# Antibody variants against a clostridial DAD domain-containing protein

The target, a DAD domain-containing protein from Clostridia: MIYPDFYPFYATQGSPGFYNEEREQEKEFDLMRSYYPDTARRIQEKAEAQCQLLDYEGSRLYDEYPDRFMLYHICHQVKGQMEGDTSVQEIPGGFLDDLIEVLVYQEISRRRCRRRRCRKCFRTEY

The starting antibody Fv, numbered sequentially along each chain: VH: QVQLVQSGAEVKKPGASVKVSCKASGYTFSDGVINWVRQATGQGLEWMGWMNLKSGSTGYAQKFQGRVTMTRNTSISTAYMELSSLRSEDTAVYYCAREPGTLYLFYFGLMEVWGQGTTVTVSS VL: QSVLTQPPSVSAAPGQKVTISCSGSSSIIGSDALYWYQQLPGTAPKLLIYSGNERNSGIPDRFSGSKSGTSATLGITGLQTGDEADYYCGTLDIIDNPNFVFGGGTKLTVL

Modelled complex:
């Protein structure tokens, strides 16, 4: 059995450094997400779905300073989608709010960082 | 002990601008959010906008977009609200109000500490 | 124009109970960011209730809040003459016109 990520650089069909770095980062996040406690994993799924609705070119998600109303809307939607979930009913309300906010912020940051690296890699070639 | 002390009363003519200051004491100024709220005589409260004191980012109520500018000078622990193109309808008491020391999205608008208010009169 | 509706005034005798309503759409009233402010004559507003039902530090337990559906309610028991004030509800409006909004205010008279 060979290691999963062993590839000759030309087998990646192009700019192997950029594709491998992004691919490794996605795999690393997927690995860490697989260790999330059940409540955090469910919140992460809702955060990803809500952020996906806003993940397009020119979206306010990518403004230099993301709009506070937009951030509130995303967190509010995630919290509403956790309604009735028995795994969160034993969590103190203030802690649940904090957990939702952190996971939403981290998901937004992850998406913003991916787009910035693509732009940064293009600029740093110079 | 947190306090917000605002600048004194202003009398302005229509078309002018006014800049109200709000000086904080009692804790780190750069942590949190400042809101600005106004109240015309005998009227209710009207939210104007907020500013993140750390980043300087702002959000303005749509009614004031284009006329209001919120800034801060962290070295003297002071926030500012400037309203341009004044009209007689802008005659009001202007308050600054601080949210708790961090940005709490689920507590947007939790205005825990208020300044004493600044009366701005716009008359010919 | 206010998206939150409050009665313009209410009154009751000292020692009695009064309630002040704040009505709006279910999306507005359902906000986690729902507040009650007290404004004594000639002073700045003071936060009484946050999250619709949580008392701010130092607020006596004779002040209470609740919300459901399209309505939020501030309750005051054991009325005192010092409770004469204007009372405002406030919340986020995140639908078509993102804004923090106040109700029109309710003047409480203690007779």
């Amino acid at each position: 059995m060979i290691y999963p990520d062993f590839y000759p650089f030309y087998a990646t069909q192009g700019s192997p450094g950029f594709y491998n770095e992004e691919r490794e980062q996605e795999k690393e996040f997927d690995l860490m997400r697989s260790y999330y406690p059940d409540t955090a994993r469910r919140i992460q799924e809702k955060a990803e779905a809500q952020c996906q609705l806003l993940d397009y070119e020119g979206s306010r998600l990518y403004d230099e300073y993301p709009d506070r109303f937009m951030l509130y809307h995303i967190c509010h939607q995630v919290k509403g989608q956790m309604e009735g979930d028995t795994s969160v009913q034993e969590i103190p309300g203030g802690f649940l709010d904090d957990l939702i906010e952190v996971l939403v912020y981290q998901e937004i940051s992850r998406r913003r960082c991916r787009r910035r690296r693509c732009r940064k890699c293009f600029r740093t070639e110079y | 002990q947190v306090q917000l002390v605002q600048s004194g009363a202003e009398v302005k003519k229509p078309g002018a601008s006014v800049k109200v200051s709000c000086k904080a004491s009692g804790y780190t100024f750069s942590d949190g959010v400042i809101n600005w709220v106004r109240q015309a005589t005998g009227q209710g409260l009207e939210w104007m906008g907020w500013m993140n004191l750390k980043s300087g980012s702002t959000g303005y109520a749509q009614k004031f977009q284009g006329r209001v500018t919120m800034t801060r000078n962290t070295s003297i622990s002071t926030a500012y609200m400037e309203l341009s193109s004044l009209r007689s309808e802008d005659t009001a008491v202007y308050y600054c109000a601080r949210e708790p020391g961090t940005l709490y999205l689920f507590y947007f608008g939790l205005m825990e500490v208020w300044g004493q208010g600044t009366t701005v009169t716009v008359s010919s | 124009q206010s998206v939150l509706t409050q009665p313009p005034s209410v009154s009751a005798a000292p020692g009695q109970k009064v309630t002040i309503s704040c009505s709006g759409s279910s999306s507005i009233i359902g906000s986690d960011a729902l507040y009650w402010y007290q404004q004594l004559p000639g002073t700045a507003p003071k936060l009484l209730i946050y999250s619709g039902n949580e008392r701010n530090s130092g607020i006596p337990d004779r002040f209470s809040g609740s919300k459901s559906g399209t309505s939020a309610t501030l309750g005051i028991t054991g009325l005192q003459t010092g409770d004469e004030a204007d009372y405002y509800c406030g919340t986020l409006d995140i639908i078509d016109n993102p804004n923090f909004v106040f109700g029109g205010g309710t003047k409480l008279t203690v007779l």

All structures and binding effects here are computed, not measured.

## Light-chain D32→L/L92→F/N99→F

With D32→L/L92→F/N99→F, predicted binding is far weaker than in the starting design, our first template. Originally, D32 in CDR-L1 forms a salt bridge with target K79, while in CDR-L3, L92 lies against target F69 and Y72 and N99 grazes F69. Lost charge or added bulk could be responsible, but the variant cannot be placed reliably on the target.

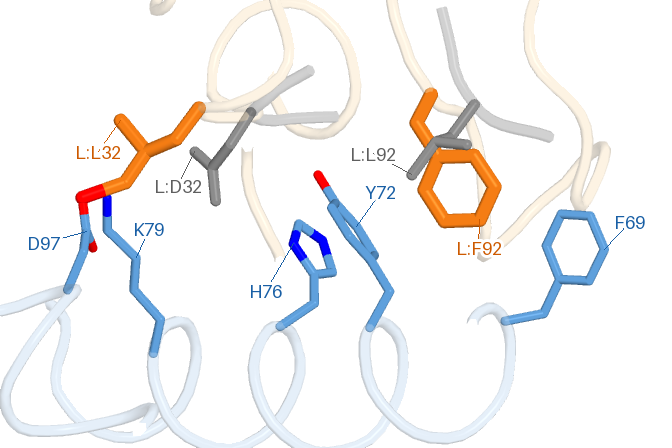
Light-chain D32→L/L92→F near target F69, Y72 and K79, with old side chains gray, new ones orange and target residues blue. Throughout, dashed lines are the polar contacts of just the one model drawn; some don't hold up in repeat predictions, and the text doesn't count them.

## Heavy-chain W50→K/S55→W, light-chain D32→Q

This variant is expected to bind far more weakly than the template. In CDR-H2, W50 originally rests against target R68 and S55 against Y65. Lysine might repel R68, and glutamine removes the charge facing target K79, but no dependable pose exists to check either idea.

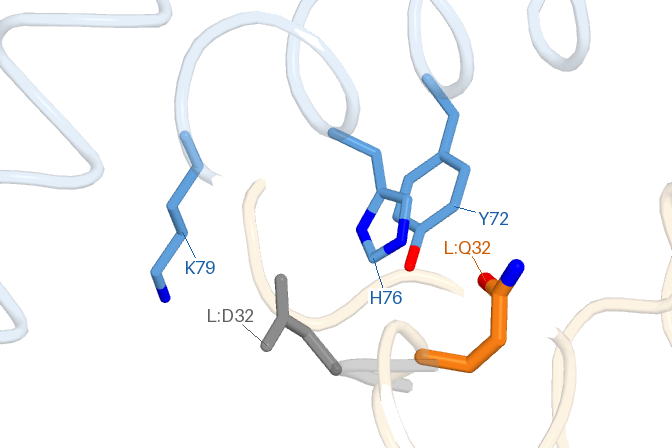
Light-chain D32→Q overlaid on the earlier pose, near target Y72, H76 and K79.

## Heavy-chain S57→N/E99→D, light-chain D32→R

Predicted binding after S57→N/E99→D/D32→R: greatly reduced. In the template, heavy-chain S57 touches target Y65, and E99 in CDR-H3 pairs with R68. Aspartate shortens that reach, and arginine puts a positive charge near target K79. Either could hurt, though the new pose is too uncertain to tell.

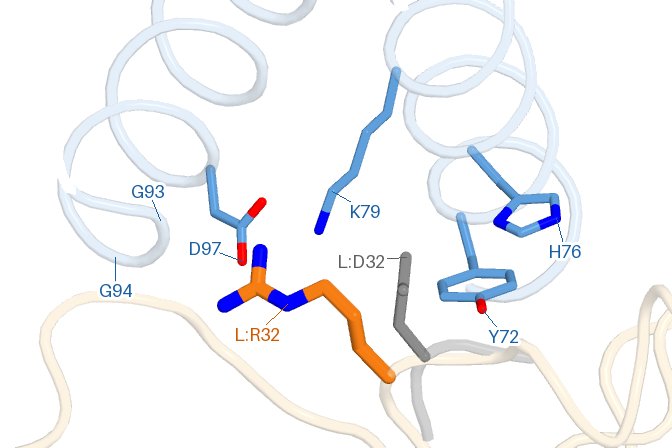
Light-chain D32→R overlaid on the earlier pose, near target H76, K79 and D97.

## Heavy-chain L105→I, light-chain I94→L

In the L105→I/I94→L variant, modelled binding is stronger, making it the new template. I105 in CDR-H3 keeps target L71, Y72 and E101, trades Y105 for C75, and adds a backbone hydrogen bond to E101. L94 in CDR-L3 reaches target F69 as well as Y72 and H73. Heavy-chain F108 and light-chain A33 also settle against target Y72. Altered branching probably fits this helical surface better, though neither replacement is tested alone.

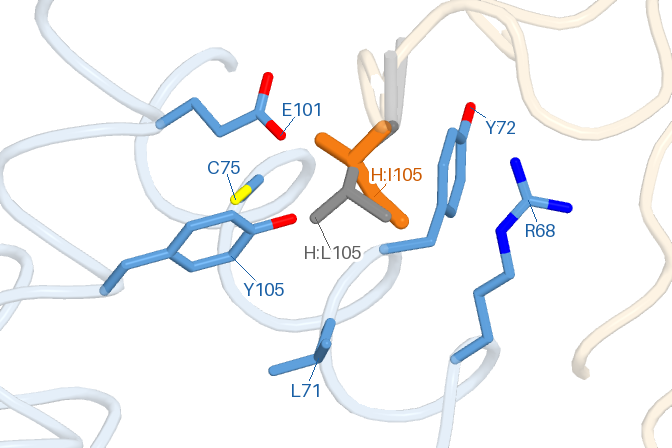
Heavy-chain L105→I among target L71, Y72, C75, E101 and Y105.

## Heavy-chain V33→Y/Y104→S, light-chain L92→V

This variant is expected to bind more tightly, and all three replacements carry forward. Y33 in CDR-H1 meets target R68 as valine did, S104 in CDR-H3 still only skims D98 and E101, and light-chain V92 retains F69 and Y72. These unchanged contacts do not explain the gain.

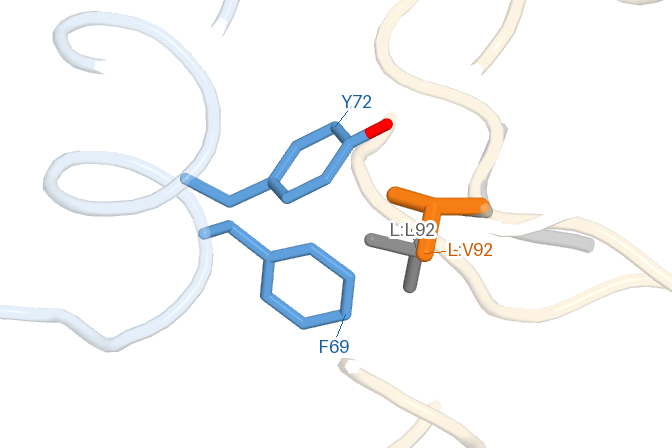
Light-chain L92→V beside target F69 and Y72.

## Heavy-chain F108→L

With F108→L in CDR-H3, predicted binding is stronger, and this variant becomes the template. Leucine keeps the ring's contacts with target R68, F69 and Y72, although heavy-chain F106 loses target I100. A smaller hydrophobic side chain may sit more comfortably beside the target's aromatic rings.

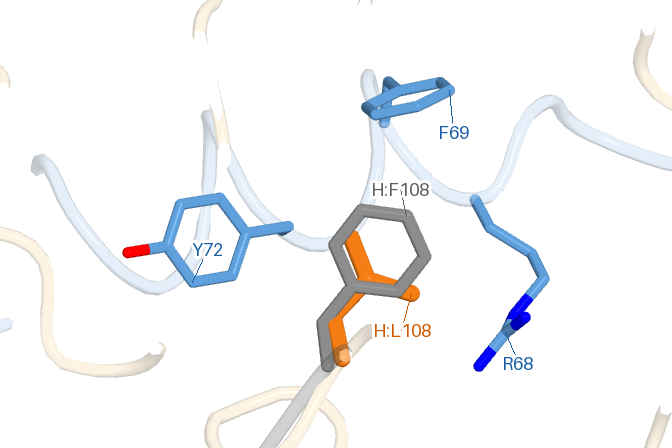
Heavy-chain F108→L against target R68, F69 and Y72.

## Heavy-chain G109→K, light-chain D32→I

Computed binding after G109→K/D32→I: greatly reduced. G109 in CDR-H3 grazes target R68, whereas lysine finds no stable partner. Light-chain I32 lies against target Y72, H73 and H76, but forfeits the template's salt bridge to K79 and hydrogen bond to H76. Heavy-chain W47, W50 and S57 lose contacts while others form, suggesting a shifted interface.

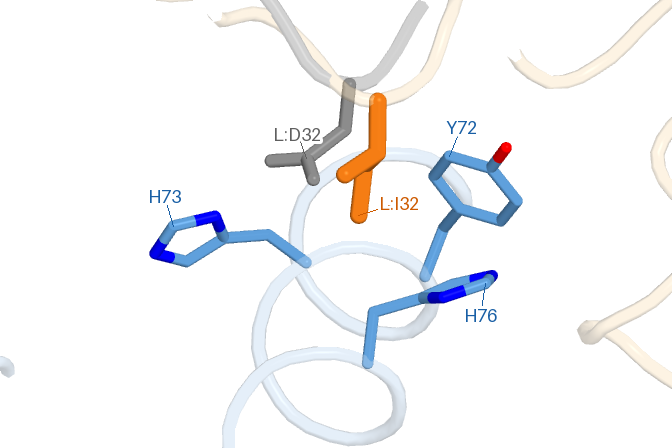
Light-chain D32→I near target Y72, H73 and H76, with the old binder overlaid on the new pose.

## Heavy-chain E99→D/F106→H

The E99→D/F106→H variant is expected to bind far more weakly. D99 preserves the salt bridge to target R68, while H106, also in CDR-H3, keeps C75 and D97 but loses K79. Light-chain D32 loses its hydrogen bond to target H76 and sits near the similarly charged D97. Poorer packing and repulsion may both contribute.

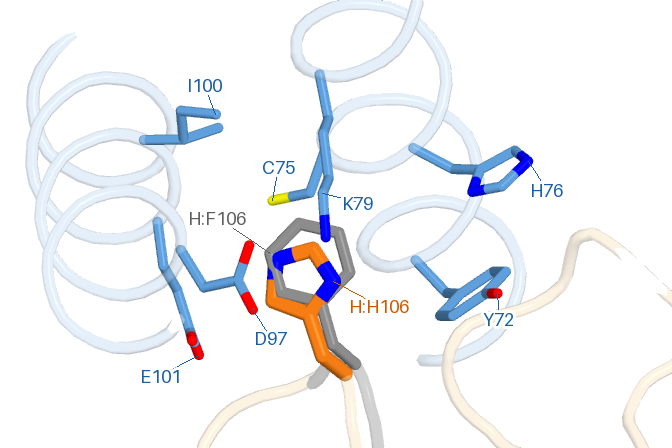
Heavy-chain F106→H near target C75, K79 and D97.

## Heavy-chain S57→F, light-chain F100→M

With S57→F/F100→M, modelled binding is about as strong as in the template, which stays. F57 touches target Y65 as serine did, and M100 in CDR-L3 makes fuller contact with target F69 than phenylalanine, for no net benefit.

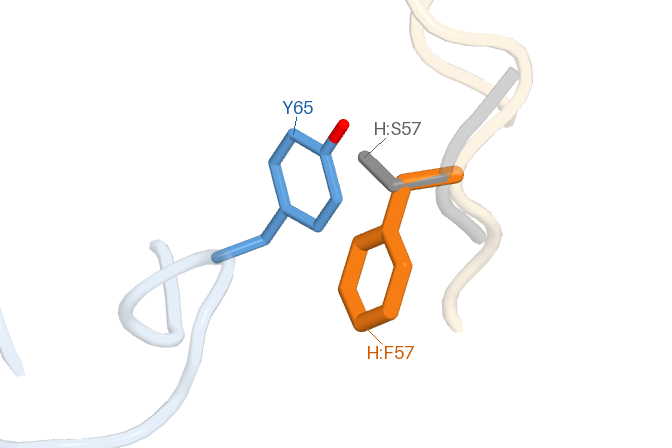
Heavy-chain S57→F beside target Y65.

## Heavy-chain Y33→L, light-chain V92→A

The Y33→L/V92→A variant is predicted to bind more weakly. In the current template, heavy-chain Y33 hydrogen-bonds to target R68; leucine keeps the contact but lacks the hydroxyl. Light-chain A92 still meets target F69 and Y72, with less nonpolar surface to offer. Either loss could matter.

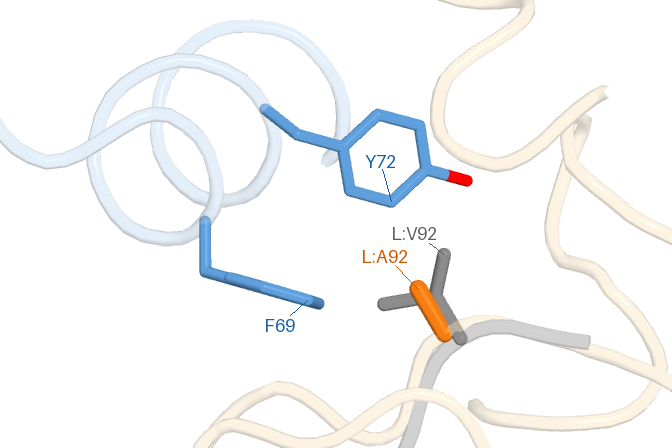
Light-chain V92→A beside target F69 and Y72.

## Heavy-chain E112→D, light-chain N99→R

Predicted binding after E112→D/N99→R: essentially unchanged. Neither acid at CDR-H3 position 112 engages the target consistently, and light-chain 99 only brushes target F69 either way. Both seem peripheral, although light-chain F100 gains contact with F69.

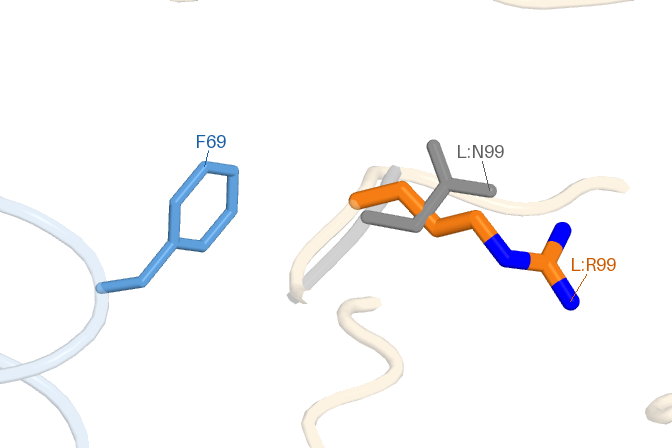
Light-chain N99→R near target F69.

## Heavy-chain S57→F/F106→S

The S57→F/F106→S variant is expected to bind less tightly. F57 retains target Y65, though heavy-chain S55 loses it. S106 gives up the ring's packing against target C75, K79 and D97, merely grazing Y72 and D97. Since S57→F was tolerated in another pairing, the missing bulk at 106 is the likelier cause.

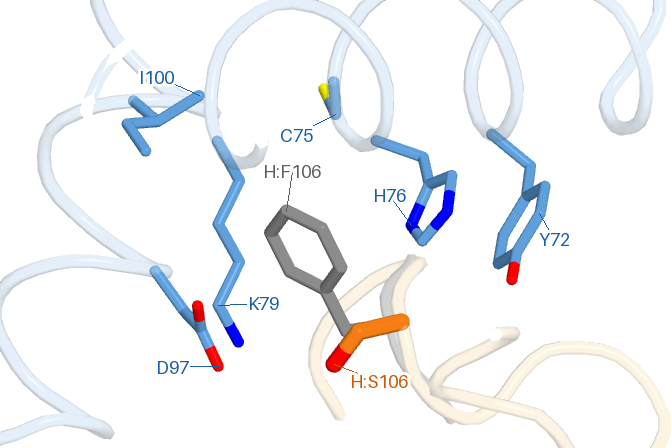
Heavy-chain F106→S near target Y72, C75, K79 and D97.

## Light-chain D32→N

With D32→N, computed binding roughly matches the template. A hydrogen bond to target K79 replaces the salt bridge and the bonds to Y72 and H76. Meanwhile, heavy-chain F106 gains target I100 and light-chain F100 gains F69. The charge appears dispensable when a similarly shaped polar group remains.

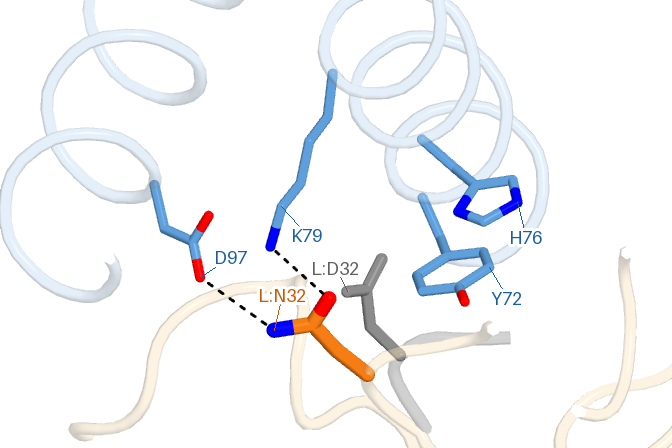
Light-chain D32→N near target Y72, H76 and K79.

## Heavy-chain F106→L, light-chain G30→S/D32→N

This variant is expected to bind on par with the template, which again stays. Heavy-chain L106 keeps target C75 and D97 and trades K79 for H76, suggesting leucine can stand in for the ring. In CDR-L1, N32 hydrogen-bonds to target K79 and D97, S30 skims H76 as glycine did, and S27 gains hydrogen bonds to H76. These may offset heavy-chain S55 and S57 losing target Y65.

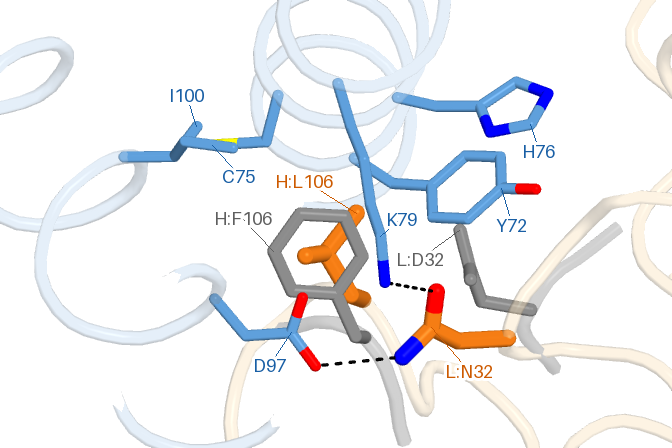
Heavy-chain F106→L and light-chain D32→N around target C75, H76, K79 and D97.

## Light-chain A33→Y

Modelled binding after A33→Y: reduced. This CDR-L1 alanine lightly touches target Y72, whereas tyrosine hydrogen-bonds to K79. Despite added packing elsewhere, light-chain S31 and D32 lose their hydrogen bonds to target Y72, so the large ring probably displaces its own loop.

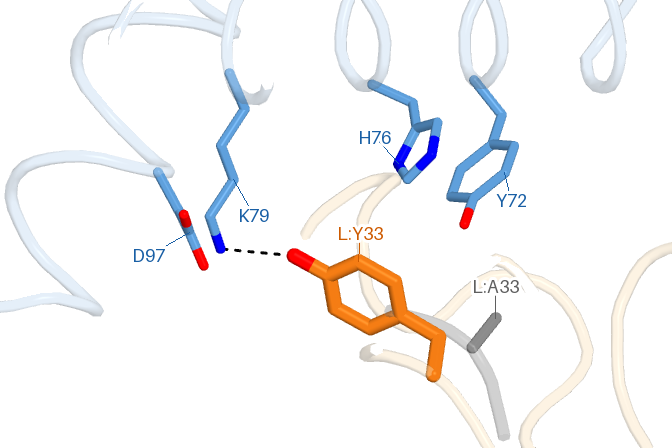
Light-chain A33→Y near target Y72 and K79.

## Heavy-chain L108→Q, light-chain V92→T/P98→L

With L108→Q/V92→T/P98→L, predicted binding is far weaker. Heavy-chain Q108 gains a hydrogen bond to target R68 but loses F69. Light-chain T92 lets go of target F69 and Y72, while L98 in CDR-L3 keeps proline's contact with F69. Heavy-chain W47 and S57 and light-chain S31 also lose contacts. Polar side chains likely suit this aromatic patch poorly, though removing proline may also loosen the loop.

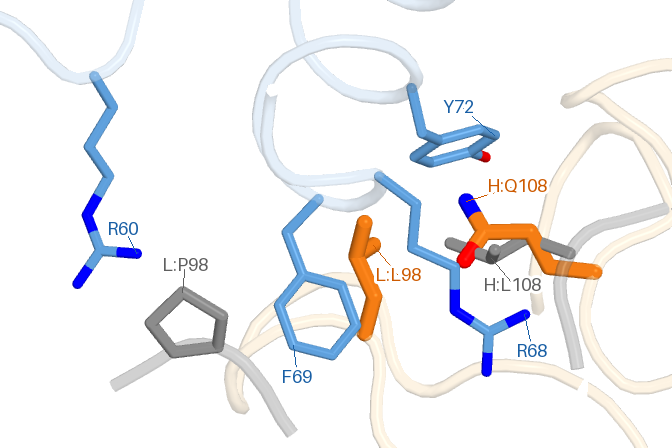
Heavy-chain L108→Q and light-chain P98→L around target R68, F69 and Y72.

## Light-chain N99→R

Alone, N99→R is expected to leave binding on par with the template. Like asparagine, arginine hardly reaches target F69, and the added contact between light-chain F100 and F69 again brings no clear gain.

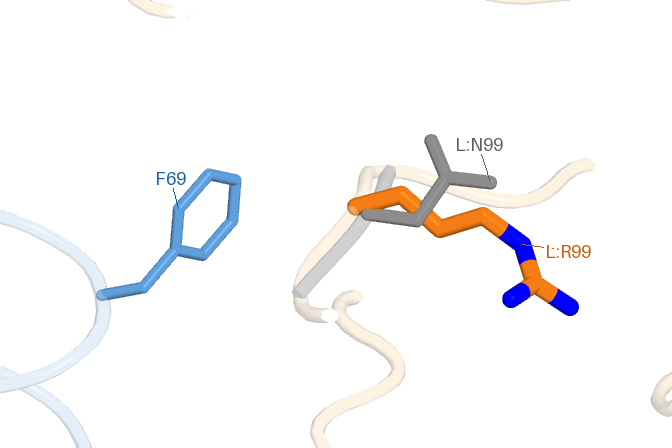
Light-chain N99→R beside target F69.

## The best design

The best design combines heavy-chain V33→Y/Y104→S/L105→I/F108→L with light-chain L92→V/I94→L and is predicted to bind far more strongly than the start.

Its sequence: VH: QVQLVQSGAEVKKPGASVKVSCKASGYTFSDGYINWVRQATGQGLEWMGWMNLKSGSTGYAQKFQGRVTMTRNTSISTAYMELSSLRSEDTAVYYCAREPGTLSIFYLGLMEVWGQGTTVTVSS VL: QSVLTQPPSVSAAPGQKVTISCSGSSSIIGSDALYWYQQLPGTAPKLLIYSGNERNSGIPDRFSGSKSGTSATLGITGLQTGDEADYYCGTVDLIDNPNFVFGGGTKLTVL

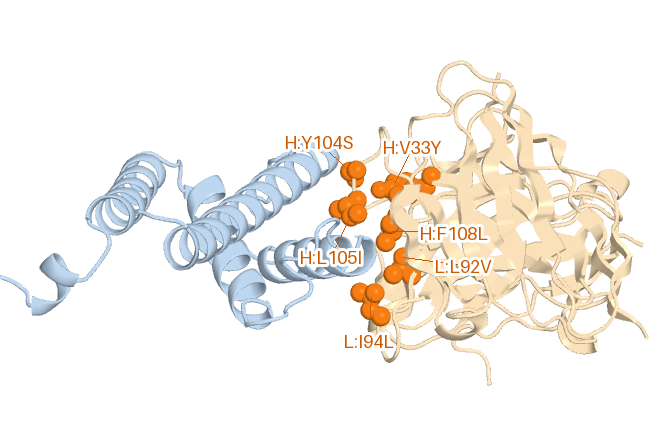
The final complex, with the target pale blue, the binder pale orange and changed side chains as orange spheres.

## What this target wants

The predictions favor medium-sized aliphatic side chains around target F69 and Y72: heavy-chain I105 and L108, and light-chain V92 and L94. Only L108's benefit is shown in isolation. Around target R68, they favor keeping heavy-chain E99 for its salt bridge, alongside the aromatic Y33 and W50.

Near target C75 and K79, they favor a substantial hydrophobic residue at heavy-chain 106, phenylalanine or possibly leucine, with aspartate or asparagine at light-chain 32 and a small neighbor at 33.

They argue against tyrosine at light-chain 33. Less certainly, because these replacements come in combinations, they also disfavor polar residues at heavy-chain 106 and 108 or light-chain 92, and hydrophobic or longer side chains at light-chain 32.